# Recognition of a Cro/CI family regulator by a helical minibinder

The surface that the binder covered spanned helices and loops of a Cro/CI family transcriptional regulator from Burkholderiales. It mixed aromatic rings and prolines with charged side chains and stretches of exposed backbone.

Target sequence: MHILKNWLDGERGRGVRLAKHLNVPPSFVTKMATGERPIPFEHGAPIEAFTEQVVTRRELFPNDWLRVWPELAEALDEEEAKQVHLVGAEAAGPQGVAHG

Starting minibinder, 94 residues: MRFKEIIRKLIEKFAKVPDGDIEEVVKEIVREIIKELESMGEDVTLRFVIEVQSELRKFVRKNVKDEEAIDKFYDLLVDLDEEALKMILKRAEQ

Predicted complex (target, then binder):
């Protein structure tokens, strides 16, 4: 699970702070990031929230997220439609600020 | 909120202070909770099982002092995720 490891490596101390947020020992976070320990579904949403959606439940559980959180498929479709609209309107420099 | 309160009450009902193998105690509690809820006509969802695990973690952290037992409990959470997913998929097949 490289995305979590990359996020943790982006700033010193992220692992300790995430461990505090999850109420687990820091070694659990390190092992989850390296793949030595699987991530329980319980931690999916807290990790996603703590990383401000940089590390998502889809990325943490690529084979299971749709079955565990089916509502994420609907939310993703809305976000993709929004991004396509913004990109299509202003390819060189997105300026979609009007009533948006 | 209704599910969280139900889960807490069920854990307290089936869980005594663990004095043996925490893995077997936790597995038994989860199985009994799922059976109880199914017998009451409640649909067991994976998110419901996640809430059970969250309340179990709080219970274990409060009542179990041995860090090795707590560490093994965390490994068990992933196994319980897989078992719960199998149960839900089997039920969806009818």
């Amino acid at each position: 699970m490289h995305i979590l490891k990359n996020w943790l490596d982006g700033e010193r101390g992220r692992g300790v702070r995430l461990a505090k947020h999850l109420n687990v020992p820091p070694s659990f976070v390190t092992k989850m990031a390296t793949g030595e320990r699987p991530i329980p579904f319980e931690h999916g949403a807290p990790i996603e929230a703590f990383t401000e959606q940089v590390v998502t439940r889809r990325e943490l559980f690529p084979n299971d997220w749709l079955r565990v959180w089916p509502e994420l498929a609907e939310a993703l479709d809305e976000e993709e439609a929004k991004q396509v609209h913004l990109v299509g309107a202003e390819a060189a420099g997105p300026q979609g600020v009007a009533h948006g | 909120m209704r599910f969280k309160e139900i889960i807490r009450k069920l854990i307290e009902k089936f869980a005594k202070v663990p004095d043996g193998d925490i893995e077997e105690v936790v597995k038994e509690i989860v199985r009994e909770i799922i059976k109880e809820l199914e017998s009451m006509g409640e649909d067991v969802t994976l998110r419901f099982v996640i809430e059970v695990q969250s309340e179990l973690r709080k219970f274990v952290r409060k009542n179990v002092k041995d860090e090795e037992a707590i560490d093994k409990f965390y490994d068990l959470l992933v196994d319980l995720d897989e078992e719960a997913l199998k149960m839900i998929l089997k039920r969806a097949e009818q």

On the target, Leu22, the loop from Asn23 to Pro25, and the helix residues Phe28 and Lys31 formed one part of this surface. A loop carrying Arg37, Pro38 and Pro40 led into a helix with Phe41, Glu42 and His43, while Asp64, Arg67, Val68 and Trp69 completed the site.

All structures and binding outcomes here were computed predictions, with no measured affinities behind them. Each design was made from the running best and compared with it, and substitutions were carried forward only when the design improved on it.

## Design 1: p.Arg47Gln

The substitution p.Arg47Gln, in binder helix 3, was predicted to be neutral. Neither this design nor the starting one could be placed reliably on the target, so there were no contacts to interpret. The start remained the running best.

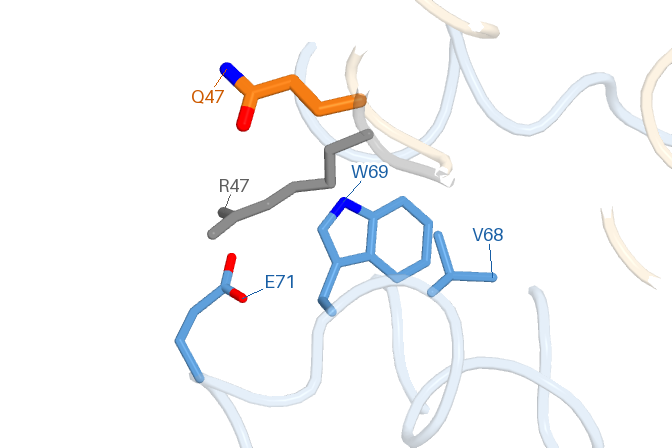
Binder substitution p.Arg47Gln, with the old side chain in gray, the new one in orange, and target Val68, Trp69 and Glu71 in blue. In every panel, a dashed line is a polar contact in that particular model; the text counts only contacts that most of the models share.

## Design 2: p.Arg57Asn

Further along helix 3, p.Arg57Asn was expected to enhance affinity and became the running best. The binder now adopted a well-defined position, with Asn57 hydrogen-bonded to the backbone of target Leu22. A short, neutral amide probably fitted here more easily than a long, charged arginine.

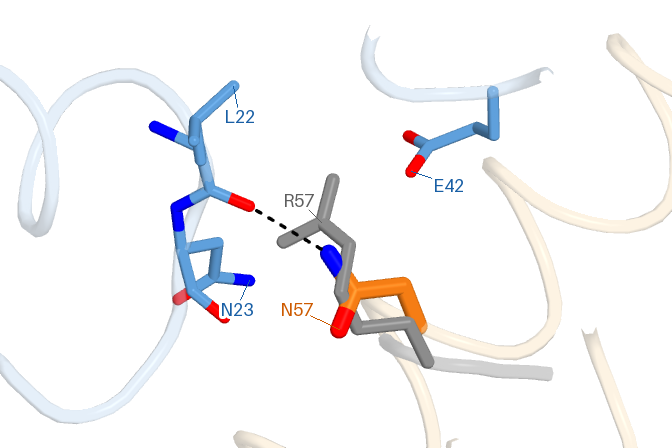
Substitution p.Arg57Asn with target Leu22, Asn23 and Glu42, the old binder laid onto the new pose.

## Design 3: p.Val78Thr

No appreciable change in affinity was predicted for p.Val78Thr in helix 4, and valine stayed. Both residues rested against target Pro38 and Pro40. Threonine has nearly the same branched shape as valine, which may have preserved the fit despite its hydroxyl group.

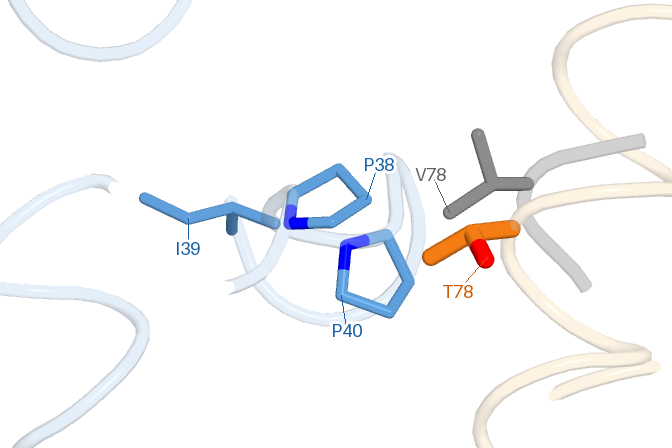
Substitution p.Val78Thr beside target Pro38, Ile39 and Pro40.

## Design 4: p.Gln53Leu/p.Asp81Glu

The pair p.Gln53Leu/p.Asp81Glu was predicted to be deleterious. In the running best, Gln53 of helix 3 touched target Glu42, while Asp81 of helix 4 lay against target Phe41 and hydrogen-bonded to its backbone. With both replaced, the binder's placement became uncertain. A longer acid may have disturbed that bond, but the two effects could not be separated.

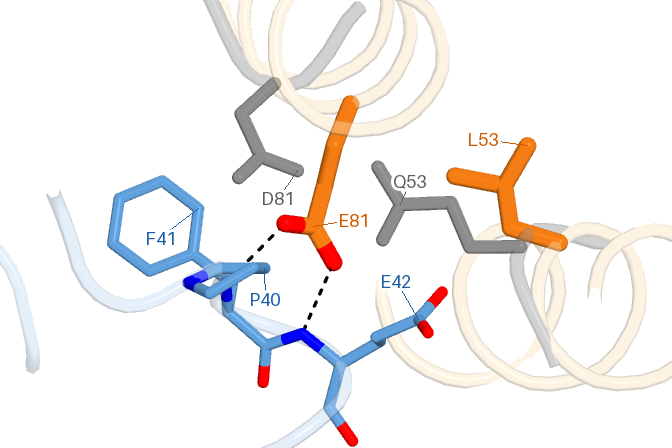
Substitutions p.Gln53Leu/p.Asp81Glu with target Pro40, Phe41 and Glu42.

## Design 5: p.Asp81Phe

On its own, p.Asp81Phe was expected to reduce affinity sharply, and no dependable binding mode remained. A phenyl ring cannot accept the hydrogen bond from the backbone of target Phe41. Together with the preceding design, this suggested that the site favored a short hydrogen-bond acceptor, even beside an aromatic residue.

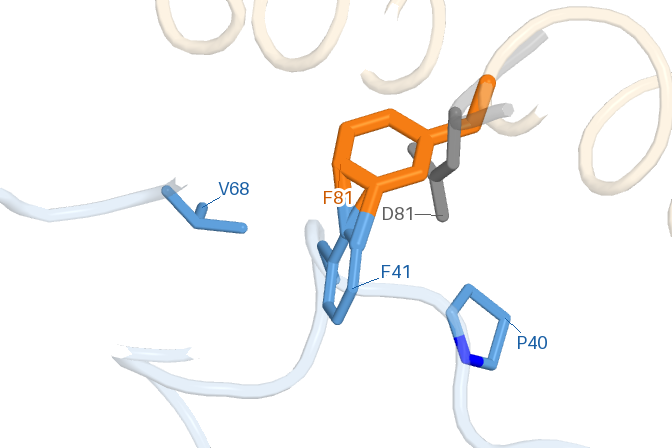
Substitution p.Asp81Phe with target Pro40, Phe41 and Val68.

## Design 6: p.Gln53Ala

The prediction for p.Gln53Ala was beneficial, making it the running best. Alanine kept the contact with target Glu42, although binder Leu77 no longer touched target Pro40. A methyl group may have served here without the cost of ordering a flexible glutamine, and alanine also favors a helical backbone.

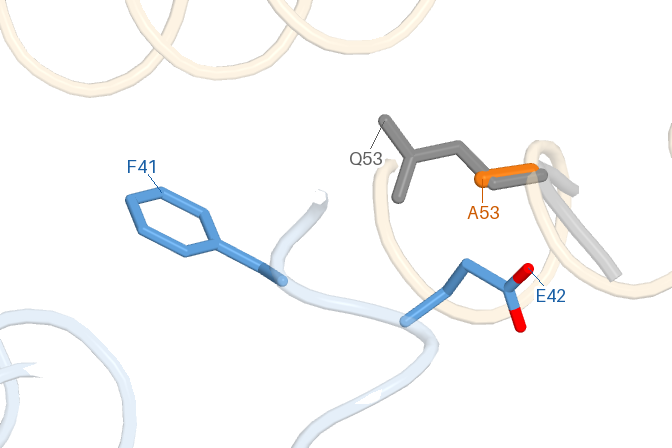
Substitution p.Gln53Ala next to target Phe41 and Glu42.

## Design 7: p.Ala53Phe

At the same position, p.Ala53Phe was expected to reduce affinity. The ring still met target Glu42, but binder Ile50 lost contact with target Trp69, and binder Asp81 came close to the like-charged Glu42. The added bulk apparently shifted the surrounding interface.

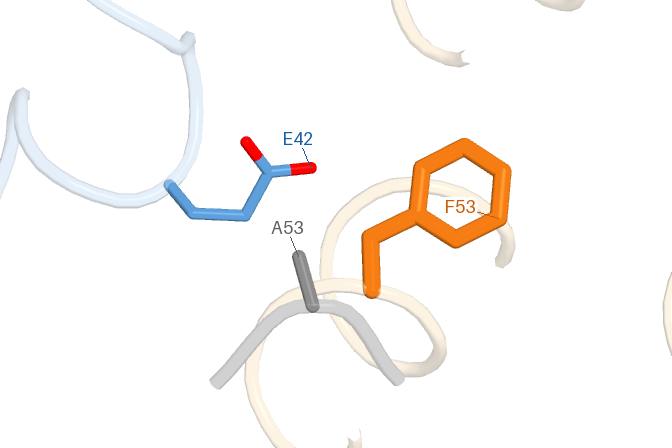
Substitution p.Ala53Phe with target Glu42.

## Design 8: p.Leu85Arg

A strongly deleterious effect was predicted for p.Leu85Arg in helix 4. Leucine had lain against target Phe41 and Asp64, whereas the arginine design had no reliably defined position. Although arginine could in principle pair with the acid, a compact nonpolar neighbor for the aromatic ring seemed to matter more.

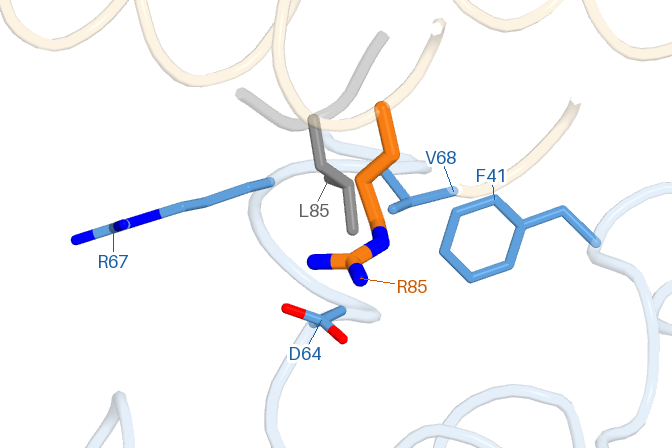
Substitution p.Leu85Arg with target Phe41, Asp64, Arg67 and Val68.

## Design 9: p.Arg61Glu

The charge reversal p.Arg61Glu in helix 3 was predicted to be deleterious. Arginine had stretched along target Asn23, Val24 and Pro25 and hydrogen-bonded to the Asn23 backbone. Glutamate touched only Asn23. It cannot donate a hydrogen bond, and its negative charge may have been unwelcome near the loop's carbonyl oxygens.

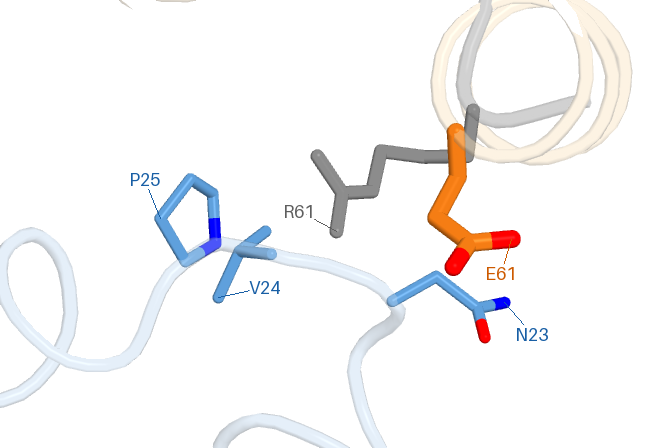
Substitution p.Arg61Glu beside target Asn23, Val24 and Pro25.

## Design 10: p.Leu46Asn

Reduced affinity was expected from p.Leu46Asn in helix 3. Asparagine kept leucine's contact with target Val68 and added hydrogen bonds to the backbone of Arg67 and Val68. Elsewhere, binder Asn57 lost its bond to target Leu22, and binder Arg61 left target Pro25. The new bonds apparently did not repay these losses and the cost of stripping water from an amide.

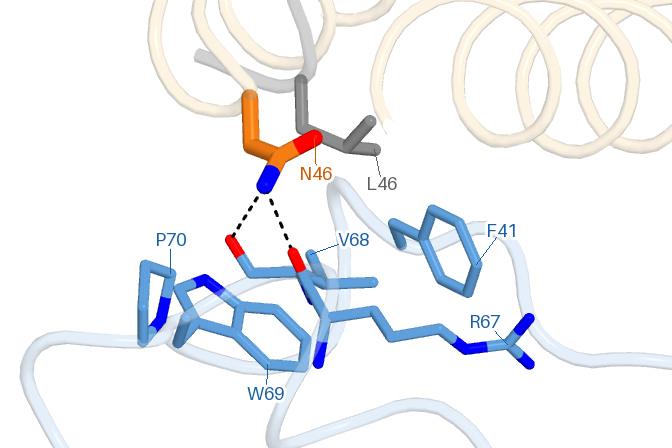
Substitution p.Leu46Asn with target Phe41, Arg67, Val68 and Trp69.

## Design 11: p.Thr45Val/p.Leu46Met

Together, p.Thr45Val/p.Leu46Met in helix 3 were predicted to be beneficial, and both were carried forward. Met46 retained the contact with target Val68 and also reached Phe41, while position 45 made no persistent target contact in either form. The longer, flexible nonpolar side chain offered a plausible explanation, but a contribution from Val45 could not be excluded.

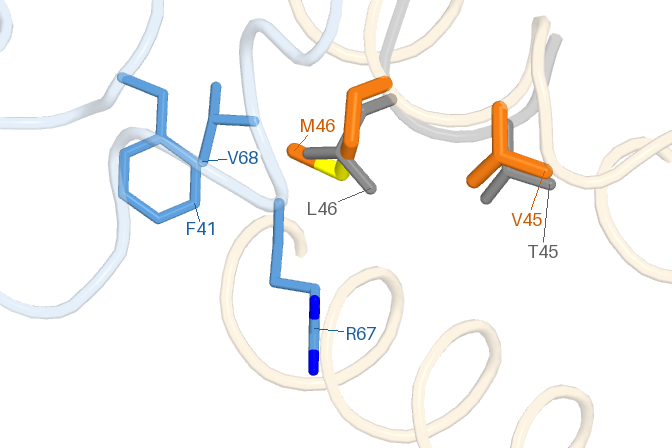
Substitutions p.Thr45Val/p.Leu46Met with target Phe41, Arg67 and Val68.

## Design 12: p.Glu32Asp

In helix 2, p.Glu32Asp was predicted to be neutral and was not kept. Neither acid engaged the target steadily, and the charge was conserved. Binder Leu85 lost a contact with target Arg67 at no evident cost.

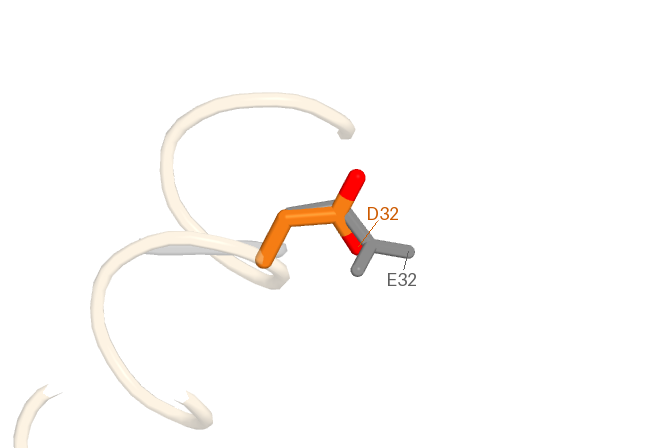
Substitution p.Glu32Asp, the old binder laid onto the new pose, with no target residue near enough to draw.

## Design 13: p.Ala53Glu/p.Asn57Tyr

Affinity was expected to stay about the same with p.Ala53Glu/p.Asn57Tyr, so the running best stood. Glu53 kept the contact with target Glu42 and hydrogen-bonded to its backbone. Tyr57 exchanged the backbone bond at target Leu22 for one at Asn23 and leaned on Asn23 and Val24. Binder Ser54 also met target Glu42, while binder Leu85 left target Arg67. The added contacts brought no net gain, and opposing effects may have cancelled.

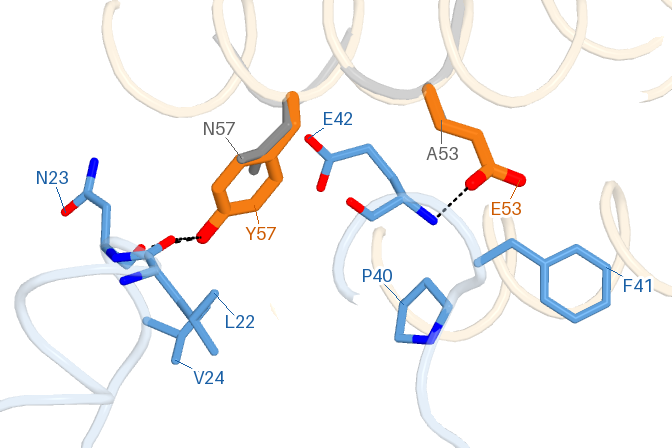
Substitutions p.Ala53Glu/p.Asn57Tyr with target Leu22 to Val24 and Pro40 to Glu42, the old binder laid onto the new pose.

## Design 14: p.Arg61Ser/p.Asp71Glu

The combination p.Arg61Ser/p.Asp71Glu was expected to enhance affinity and became the running best. Ser61 touched only target Asn23, giving up arginine's backbone bond and other loop contacts. In helix 4, position 71 stayed against target Phe28, but its salt bridge moved from Arg37 to Lys31. Glutamate's extra reach may have allowed better charge pairing, although neither substitution was tested alone. Arginine's contacts at 61 were evidently dispensable in this setting.

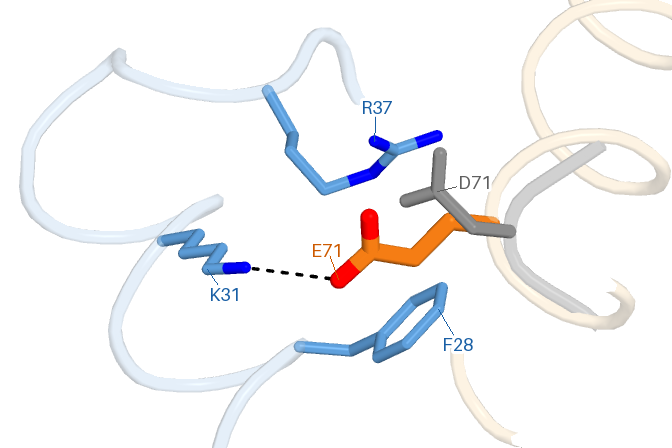
Substitution p.Asp71Glu with target Phe28, Lys31 and Arg37.

## Design 15: p.Asn57Ser

A beneficial effect was predicted for p.Asn57Ser, which was carried forward. Where asparagine had bonded to the backbone of target Leu22, serine hydrogen-bonded to target Glu42. A small hydroxyl is a good donor to a carboxylate and may have let helix 3 sit more comfortably.

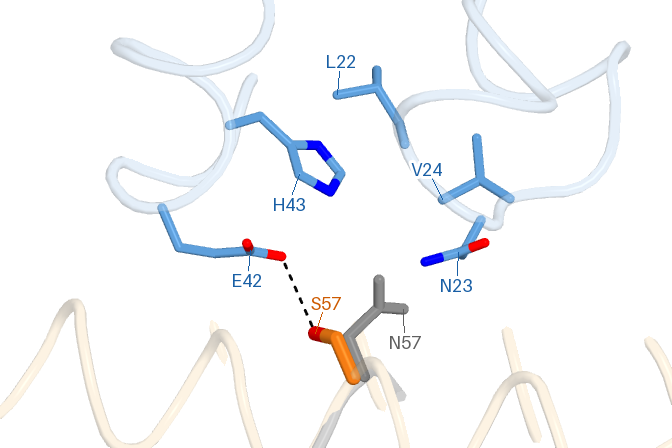
Substitution p.Asn57Ser among target Leu22, Asn23, Val24, Glu42 and His43.

## Design 16: p.Ser57Tyr

The substitution p.Ser57Tyr was predicted to be strongly deleterious. Tyrosine gave up the bond to target Glu42, bonded to the Asn23 backbone and touched Asn23, Val24 and His43. Binder Tyr74 gained contact with target Arg37, but binder Asp81 drew near the like-charged Glu42. The lost bond and this repulsion probably outweighed the gains. In design 13, by contrast, tyrosine had replaced asparagine rather than serine and had been accompanied by Glu53.

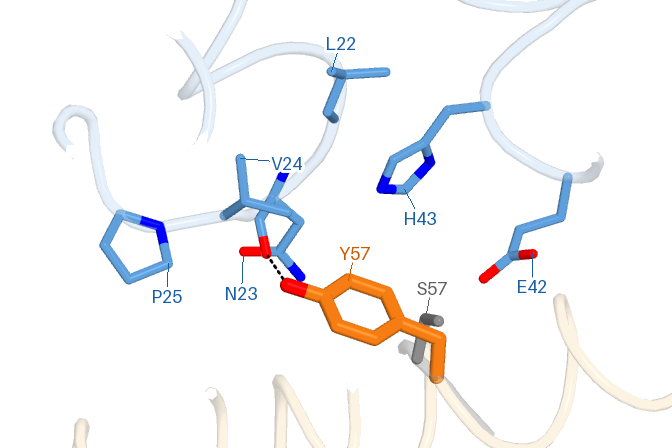
Substitution p.Ser57Tyr with target Leu22 to Pro25, Glu42 and His43.

## Design 17: p.Glu24Arg/p.Ile88His

Introduced together, p.Glu24Arg/p.Ile88His were expected to reduce affinity. Binder position 24, in helix 2, had no lasting target contact before or after. His88 in helix 4 reached target Arg67, whereas isoleucine had no steady partner. These contacts did not explain the decline, and neither substitution could be singled out.

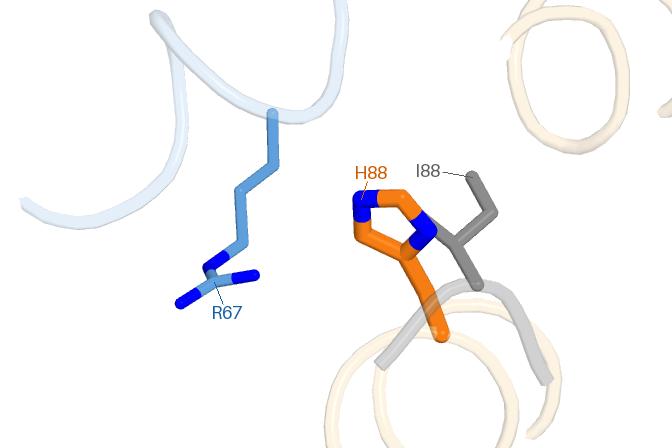
Substitution p.Ile88His beside target Arg67.

## Design 18: p.Ile70Gln

For p.Ile70Gln in helix 4, the predicted effect was deleterious. Isoleucine had rested on target Phe28, but glutamine lay against Pro25 instead. The aromatic ring was probably better served by a branched hydrocarbon than by a polar amide.

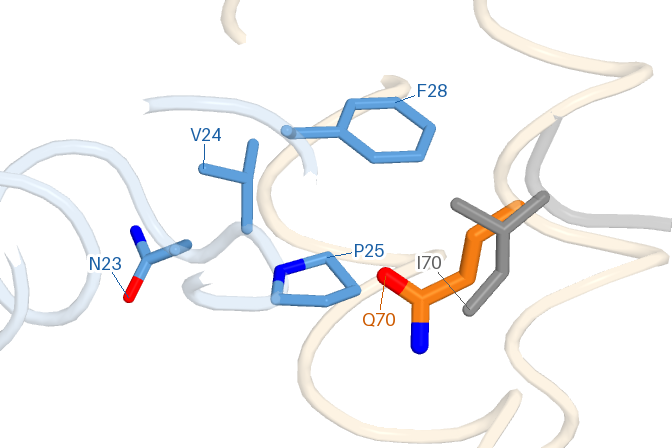
Substitution p.Ile70Gln with target Asn23, Val24, Pro25 and Phe28.

## Design 19: p.Ala53Asn

A large reduction in affinity was expected from p.Ala53Asn. Asparagine still touched target Glu42, but binder Ile70 lost contact with target Phe28. Size alone could not account for this, since the larger glutamate had been tolerated alongside Tyr57. Asparagine's low helix propensity may have contributed.

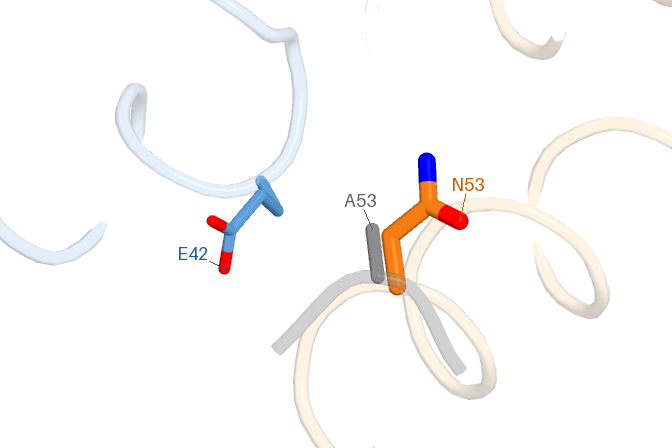
Substitution p.Ala53Asn next to target Glu42.

## The resulting binder

Design 15 was the best overall and was predicted to be a large improvement on the start. It carried p.Thr45Val/p.Leu46Met/p.Gln53Ala/p.Arg57Ser/p.Arg61Ser/p.Asp71Glu, and helices 3 and 4 formed its confidently modelled interface.

Final sequence: MRFKEIIRKLIEKFAKVPDGDIEEVVKEIVREIIKELESMGEDVVMRFVIEVASELSKFVSKNVKDEEAIEKFYDLLVDLDEEALKMILKRAEQ

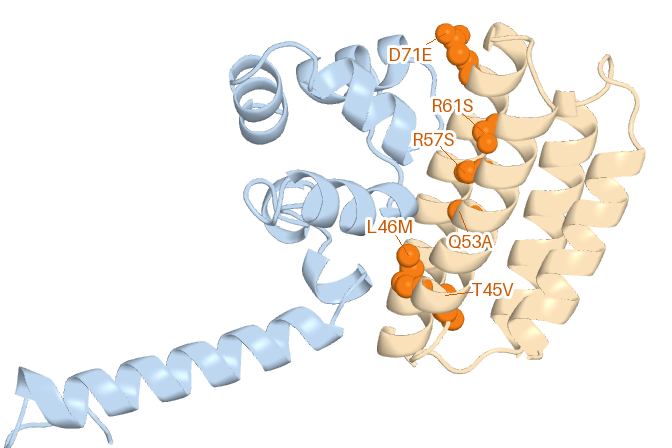
The whole final complex, with the target in pale blue, the binder in pale orange and the side chains that differ from the start as orange spheres.

## What this target wanted from a binder

The predictions favored nonpolar side chains over the target's aromatic residues. Binder Met46, Ile50 and Leu85 gathered around target Phe41 and extended to Val68, Trp69 and Asp64, respectively, while binder Leu89 met target Arg67. Binder Ile70 and Tyr74 covered target Phe28, with the tyrosine also reaching Val24, Pro40 and His43. Binder Val78 lay over target Pro38 and Pro40, where the similarly shaped threonine was tolerated. Positions 50, 74 and 89 were never varied, so their roles rested on modelled contacts alone.

Around target Phe41 and Glu42, the favored arrangement also included three short binder side chains: aspartate at 81 for the Phe41 backbone, serine at 57 to bond with Glu42, and alanine at 53 against it. Binder acids Glu71 and Asp75 paired with target Lys31 and Arg37. Serine at 61 sufficed beside target Asn23, at least when Glu71 was present.

The predictions disfavored the polar or charged replacements tried at binder positions 46, 70 and 85, aromatic rings at 53 and 81, tyrosine in place of Ser57, asparagine at 53 and glutamate at 61. Bringing binder Asp81 close to target Glu42 accompanied poorer outcomes, and extra hydrogen bonds were no assurance of improvement when other parts of the interface shifted.